# Substitutions in a minibinder against an HxlR family regulator

The target is an HxlR family transcriptional regulator from Actinomycetes.

Target sequence: MSDARHADCPAREVLDHLTGRWAVLVLGVLRSRAHRYHELRAEVDGISDKMLSHTLRVLTGDGLLDRVVTAASPPEVTYSLTDLGRGASAALQPMLDWIRDHAEEITSAGRKKPDGVTRGARPTIGR

Starting binder: SPLTPEELAEADRILRRAAERGPESFGEAMRELLRYAEERGKTSVEAMFELFALLLEWFVRHFIQ

Modelled complex:
Amino acid sequence: MSDARHADCPAREVLDHLTGRWAVLVLGVLRSRAHRYHELRAEVDGISDKMLSHTLRVLTGDGLLDRVVTAASPPEVTYSLTDLGRGASAALQPMLDWIRDHAEEITSAGRKKPDGVTRGARPTIGR
Amino acid sequence: SPLTPEELAEADRILRRAAERGPESFGEAMRELLRYAEERGKTSVEAMFELFALLLEWFVRHFIQ
Repeated sequence: MSDARHADCPAREVLDHLTGRWAVLVLGVLRSRAHRYHELRAEVDGISDKMLSHTLRVLTGDGLLDRVVTAASPPEVTYSLTDLGRGASAALQPMLDWIRDHAEEITSAGRKKPDGVTRGARPTIGR
Repeated sequence: SPLTPEELAEADRILRRAAERGPESFGEAMRELLRYAEERGKTSVEAMFELFALLLEWFVRHFIQ
């Protein structure tokens, strides 16, 4: 009765990885260019070292990222998208664009959320 | 369900063509799905997230073990 569509399928686990908040953001940042670890840490707002390290390990293990240690002194680790990672990032970008453009509709359609007055809150000056 | 069987079949055709071309074509496939959804008036949050999920399932199933 089990098939590949159930929760314990390896493909389902990778899907869960791709749709995590941090994975989406990391893939998005890497779309423009390869990044060193500290650059990713700085560009992905709010991510902890624990969460970034985990996210990078998972995405690398899924075959979406290349991890390269440079010959610098001290050595530096650089991350870039593989062909699969570029495909995943390319697919996610129009989804993220749609979500951004329809944020009000999304908020009212089925989620009870606080007003967006937290970090990055929209101005309420409407005159 | 927000999408009809006919609409799901068309989404499947779009994604099948993208799978034949490779993972890099899925950005264009997503844009094509969005265009199709707009043409059909299927731009509710529920419909769009179903299309997002469908595309990601196709991508993972075809390119990732």

All structures and binding effects here are computed, not measured, and may be mistaken.

## The binder's second and third helices

The first variant, p.Arg31Asp + p.Val45Leu + p.Val60Met, gives a large predicted loss against the starting binder, our baseline. In that baseline, binder Arg31 lies on target Pro94, Val45 meets target Glu105, Ile106 and Ala109, and Val60 sits against target Ala11, Val14 and Leu15. The variant cannot be placed reliably, and the charge reversal cannot be separated from the two enlargements.

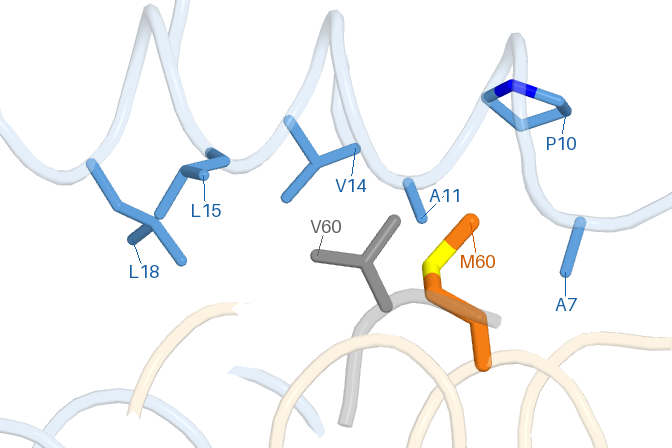
Binder p.Val60Met near target Ala11, Val14 and Leu15, with the old side chain in gray, the new one in orange and target residues in blue. These views use one predicted model apiece and draw its polar contacts as dashes; the discussion ignores those that don't recur across predictions.

With p.Arg31His + p.Phe52Met + p.Leu55Phe, predicted affinity is far lower. Binder Phe52 originally rests on target Met95, Trp98 and Ile99, with binder Leu55 also against Met95. Moving the aromatic ring one helical turn along may spoil this hydrophobic fit, but no trustworthy complex emerges, and the histidine could also contribute.

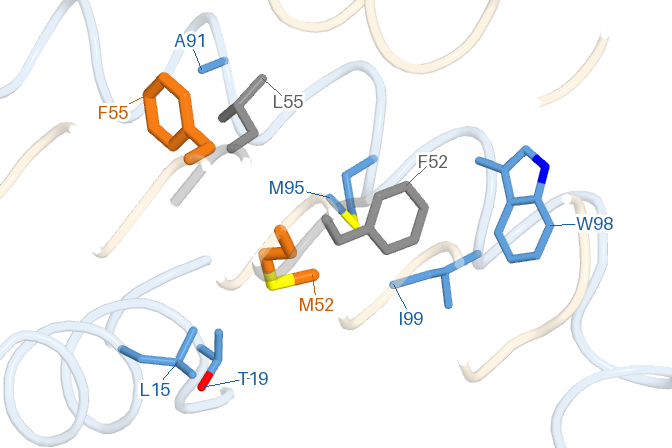
Binder p.Phe52Met + p.Leu55Phe near target Met95, Trp98 and Ile99.

On its own, p.Val60Leu is expected to reduce affinity sharply. Leucine adds just one carbon and moves the branch point outward, yet the binder loses its defined position. In this arrangement, the patch formed by target Ala11, Val14 and Leu15 seems sensitive to side-chain shape.

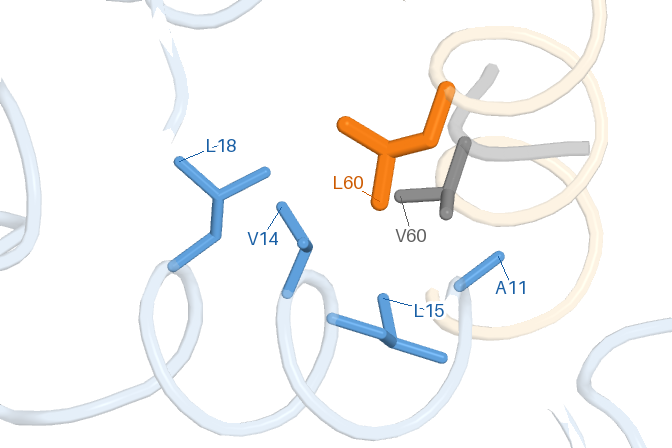
Binder p.Val60Leu beside target Ala11, Val14, Leu15 and Leu18.

The combination p.Phe52Pro + p.Ile64Tyr + p.Gln65Leu brings a large predicted loss. At the baseline's tail, Ile64 touches target Val14 and Gln65 grazes target Pro10; where their replacements sit is uncertain. Proline is a plausible cause, since it removes the ring and a backbone hydrogen bond donor from helix 3, but its effect is not isolated.

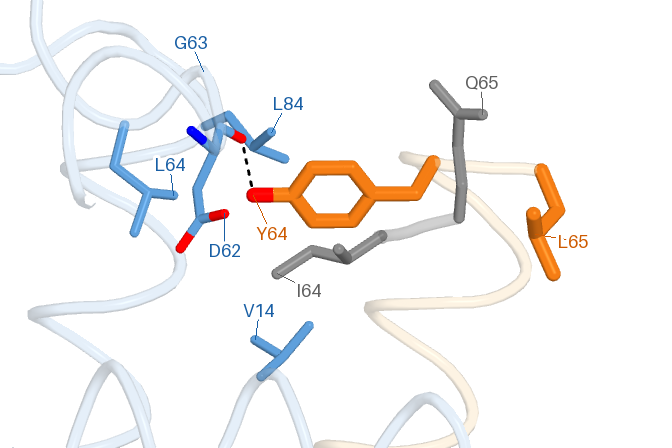
Binder p.Ile64Tyr + p.Gln65Leu near target Val14, Leu64 and Leu84.

## Around target Leu84 and Gly87

Next, p.Val45Leu + p.Phe59Gln + p.Phe63Tyr yields a predicted gain and becomes the baseline. Where binder Phe59 covered target Leu84, Gly87 and Ala88, Gln59 lies on Gly87 and hydrogen bonds to its backbone. Glycine leaves the main chain accessible, which plausibly suits an amide partner. Binder Tyr63 keeps the phenylalanine's contact with target Leu84 and adds Asp83, while Leu45 leaves the valine's partners and only brushes target Trp98 and Ile99.

The whole binder also shifts. Its Pro23 moves from target Leu84 to Asp83 and Arg86, and its Glu24 forms a salt bridge with target Arg31. Binder Met30 lets go of target Met95, and binder Phe49 of target Ile99. No single substitution can take the credit.

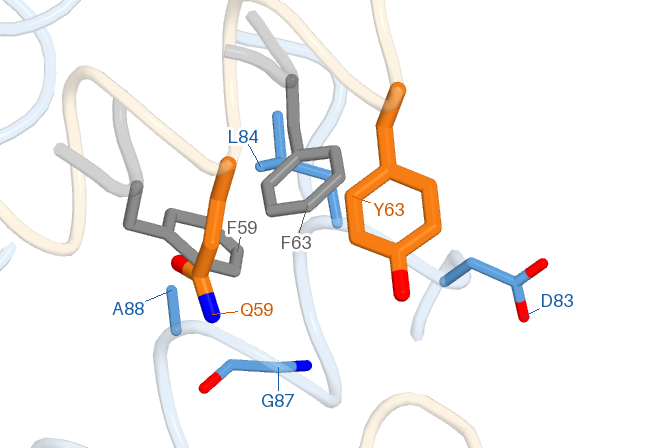
Binder p.Phe59Gln + p.Phe63Tyr with target Asp83, Leu84, Gly87 and Ala88.

## The hydrophobic face of helix 3

Against this new baseline, p.Met48Gln lowers predicted affinity greatly. Binder Met48 nestles among target Met95, Trp98 and Ile99, whereas the variant has no dependable binding mode. Glutamine is similar in length, so the likely cost is burying a polar amide among hydrophobic side chains.

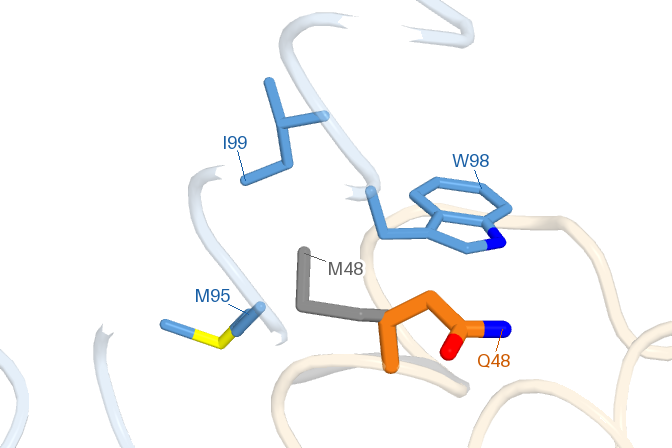
Binder p.Met48Gln beside target Met95, Trp98 and Ile99.

For p.Val60Asn, the predicted loss is also large. Since the shift, binder Val60 leans on target Leu84. A leucine side chain offers asparagine no hydrogen bond, which may be why no convincing complex forms.

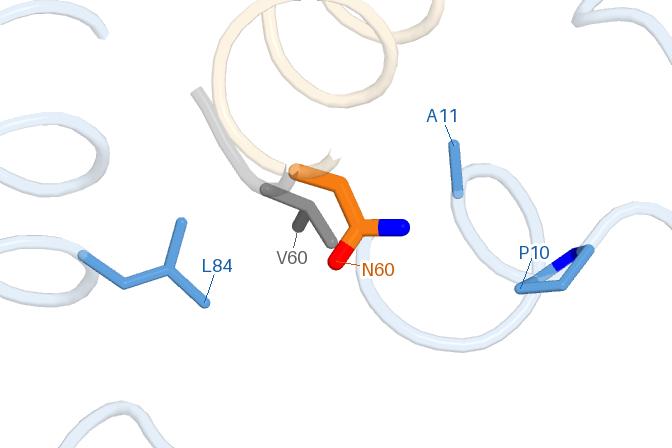
Binder p.Val60Asn near target Pro10, Ala11 and Leu84.

Tried alone, p.Leu55Phe is expected to reduce affinity severely. Binder Leu55 now sits on target Ala91, whose small side chain lets the helices approach closely. A rigid ring might hold them apart, though the variant's placement is too uncertain to show this.

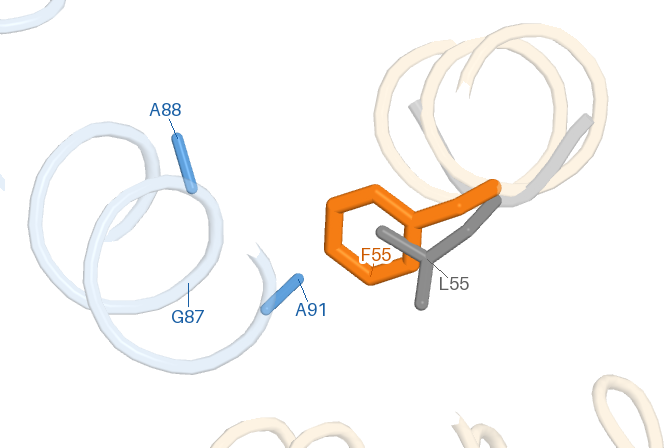
Binder p.Leu55Phe opposite target Gly87, Ala88 and Ala91.

With p.Phe52Gln, predicted affinity is much lower. The baseline's Phe52 occupies a pocket lined by target Leu15, Leu18, Ala91, Leu92 and Met95, and without it the binder finds no settled position. Glutamine would presumably underfill this pocket while bringing polar atoms into it.

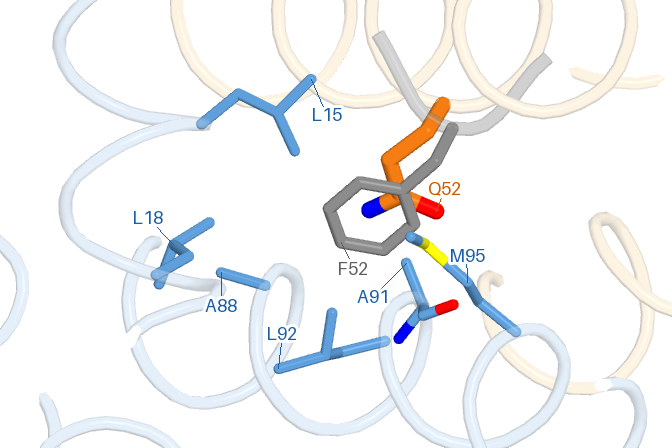
Binder p.Phe52Gln among target Leu15, Leu18, Ala91, Leu92 and Met95.

The variant p.Met30Ser + p.Glu39Asp + p.Phe52Trp produces a large predicted loss, with no reliable complex. Binder Met30 normally covers target Ala91 and Pro94, while Glu39 has no persistent target partner. Serine could leave a gap and tryptophan could overfill the Phe52 pocket, but these effects cannot be told apart.

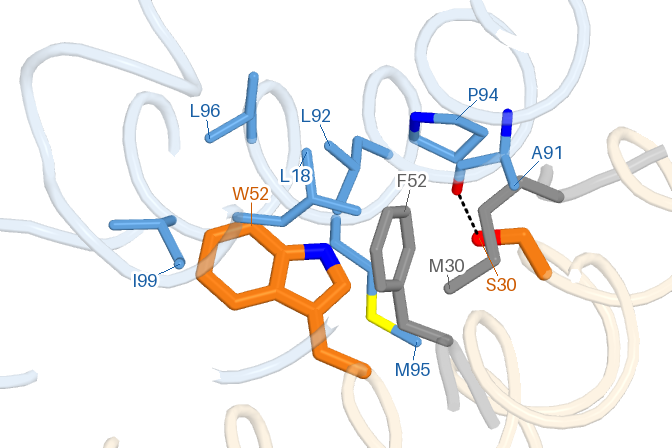
Binder p.Phe52Trp + p.Met30Ser near target Leu18, Ala91, Pro94 and Met95.

## The charged rim and the adjoining pocket

Together, p.Arg31Glu + p.Arg40Phe + p.Glu57Gln are expected to reduce affinity greatly. Binder Glu31 stays on target Pro94 but lacks the arginine's salt bridge to target Asp97, whose charge it now shares. Binder Phe40 skims target Pro123, where Arg40 had no steady contact, and Gln57 keeps target Ala11 but loses Cys9. Binder Glu24 also stops packing against target Arg86. The charge reversal is a reasonable suspect, though unproven.

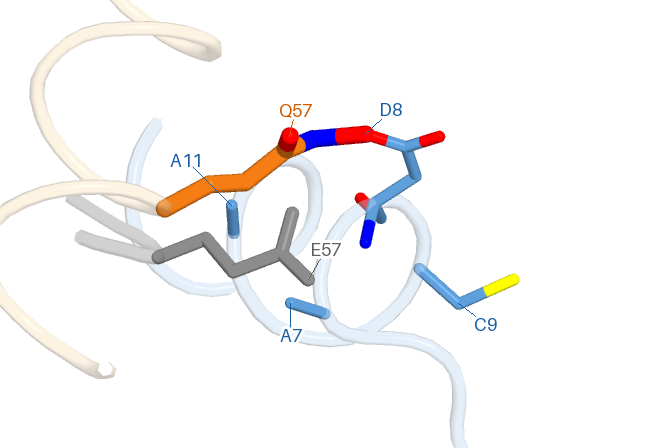
Binder p.Glu57Gln near target Ala7, Asp8, Cys9 and Ala11.

For p.Leu45Val + p.Phe52Leu + p.Tyr63Phe, predicted affinity is far lower. Two of these restore starting residues, replacing binder Leu45, lightly against target Trp98 and Ile99, and Tyr63, on target Asp83 and Leu84. The third puts a smaller side chain into the Phe52 pocket. Poorer filling could matter, as could the reversions, but the new contacts cannot be trusted.

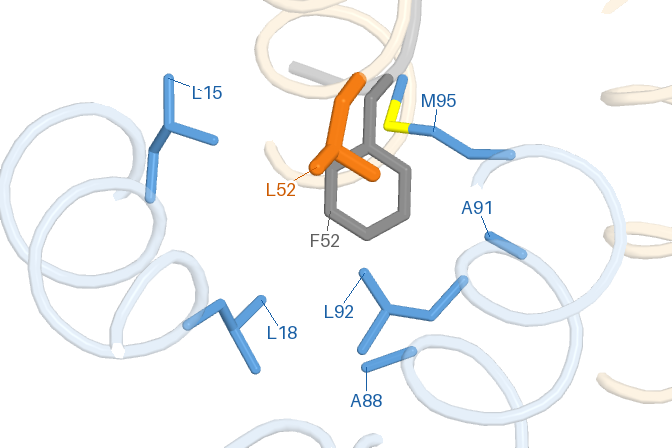
Binder p.Phe52Leu among target Leu15, Leu18, Ala91, Leu92 and Met95.

The single substitution p.Arg31Met gives a large predicted loss and leaves the binder's position unresolved. Methionine could mimic the arginine's aliphatic stem on target Pro94, but cannot pair with target Asp97. This suggests that a hydrophobic chain alone is insufficient at this edge.

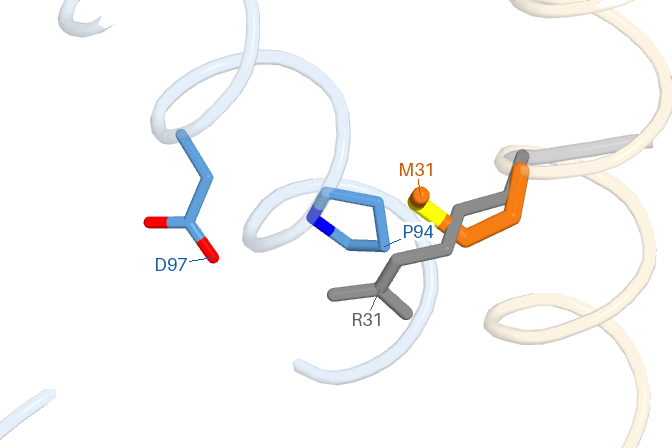
Binder p.Arg31Met beside target Pro94 and Asp97.

## Along target Gly87, Ala91 and the N-terminal helix

With p.Gln59His, predicted affinity drops steeply, and no well-defined complex remains. Histidine can form hydrogen bonds too, but its shorter, stiffer side chain may not meet the backbone of target Gly87 as the binder's glutamine does.

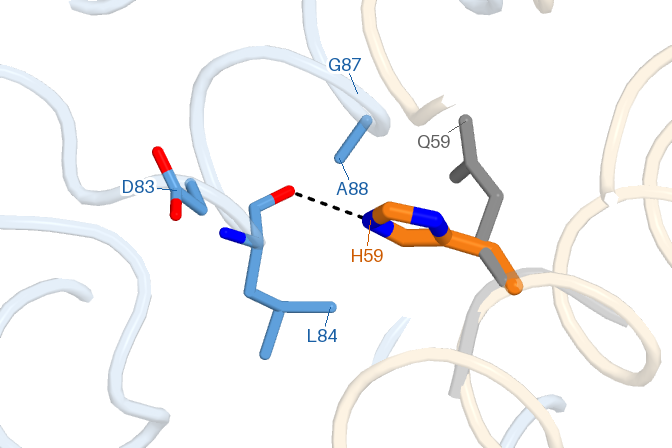
Binder p.Gln59His near target Asp83, Leu84, Gly87 and Ala88.

The substitution p.Met30Leu is expected to reduce affinity by a wide margin. Binder Met30 stretches across target Ala91 and Pro94, and the leucine variant cannot be placed with confidence. Both residues are hydrophobic, so methionine's unbranched reach is probably what matters.

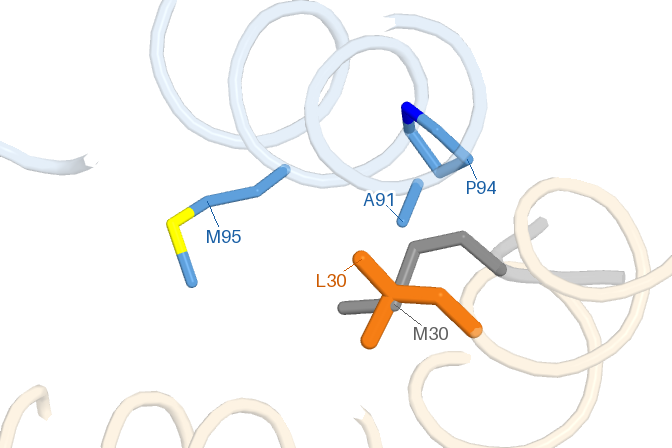
Binder p.Met30Leu beside target Ala91, Pro94 and Met95.

With p.Val60Met alone, predicted affinity is higher, and this variant becomes the baseline. Binder Val60 reached only target Leu84; Met60 keeps that contact and extends to target Pro10, Ala11 and Val14. Its flexible chain apparently bridges the two target helices. The same substitution was part of the first variant's large predicted loss, but with different companions and before the binder shifted, and either difference might explain the contrast.

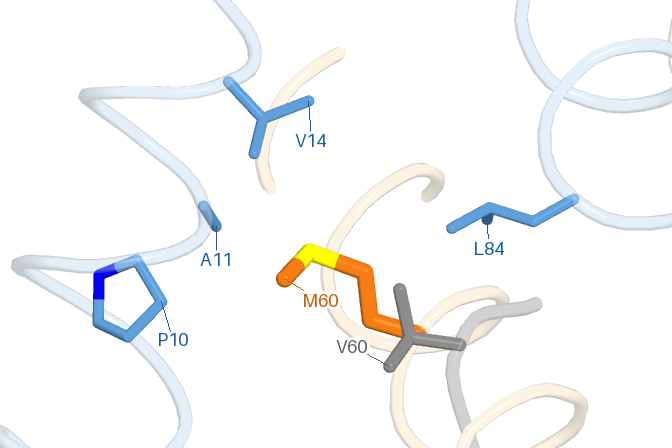
Binder p.Val60Met with target Pro10, Ala11, Val14 and Leu84.

Adding p.Met30Phe + p.Phe52Leu + p.Gln59Val causes a large predicted loss. Binder Phe30 keeps target Ala91 but exchanges Pro94 for Met95. Leu52 retains only target Leu15 from the phenylalanine's pocket, and Val59 touches target Leu84 and Gly87 without the backbone hydrogen bond. Elsewhere, binder Leu56 trades target Val14 for Ala88, and binder Glu24 and Leu34 lose their packing on target Arg86 and Pro94, respectively. Binder Arg31 regains the salt bridge to target Asp97, absent from the Met60 baseline. The emptier pocket and missing hydrogen bond may outweigh it, though neither is isolated.

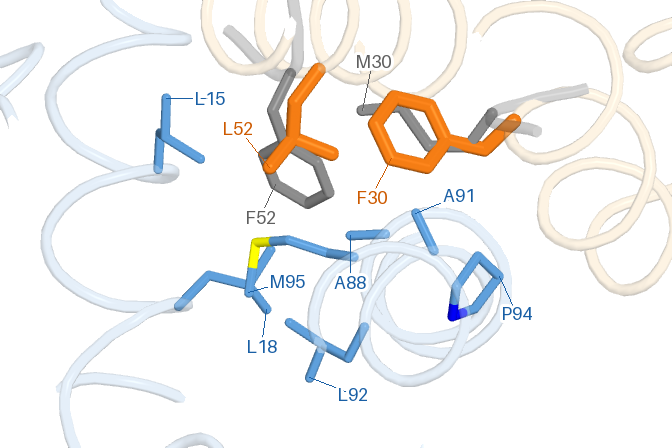
Binder p.Phe52Leu + p.Met30Phe near target Leu15, Leu18, Ala91, Pro94 and Met95.

## The interface as a whole

The best design carries p.Val45Leu + p.Phe59Gln + p.Val60Met + p.Phe63Tyr, and its predicted affinity is far higher than the starting binder's.

Final binder: SPLTPEELAEADRILRRAAERGPESFGEAMRELLRYAEERGKTSLEAMFELFALLLEWQMRHYIQ

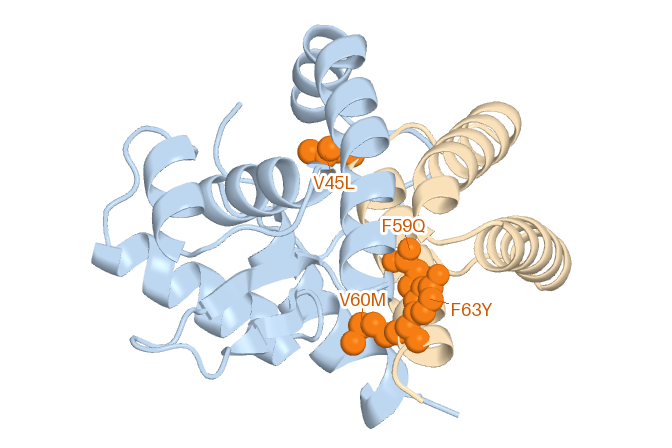
The whole final complex, with the target in pale blue, the binder in pale orange and side chains that differ from the start as orange spheres.

The predictions favor a closely fitted hydrophobic core. At its centre, binder Phe52 fills the pocket of target Leu15, Leu18, Ala91, Leu92 and Met95. Around it, the preferred binder residues are Leu55 on target Ala91 and flexible methionines: Met30 over target Ala91 and Pro94, Met48 against target Met95 and Trp98, and, in the shifted arrangement, Met60 between target Leu84 and the N-terminal helix.

At the rim, they favor polar groups with enough reach. Binder Gln59 bonds to the backbone of target Gly87 and Tyr63 lies on target Asp83 and Leu84, although their predicted gain is shared with Leu45. Arginine remains preferred at binder position 31, even though its salt bridge comes and goes. Binder Glu24 pairs with target Arg31 and Arg86, and Glu38 hydrogen bonds to target Trp98 and His102, but neither glutamate is tested by substitution.

The predictions argue against polar amides at binder positions 48, 52 and 60, phenylalanine at 55, histidine at 59 and methionine at 31. Even a conservative exchange, such as leucine at 30, or at 60 in the starting arrangement, carries a large predicted loss, so side-chain shape appears to matter here as well as hydrophobicity.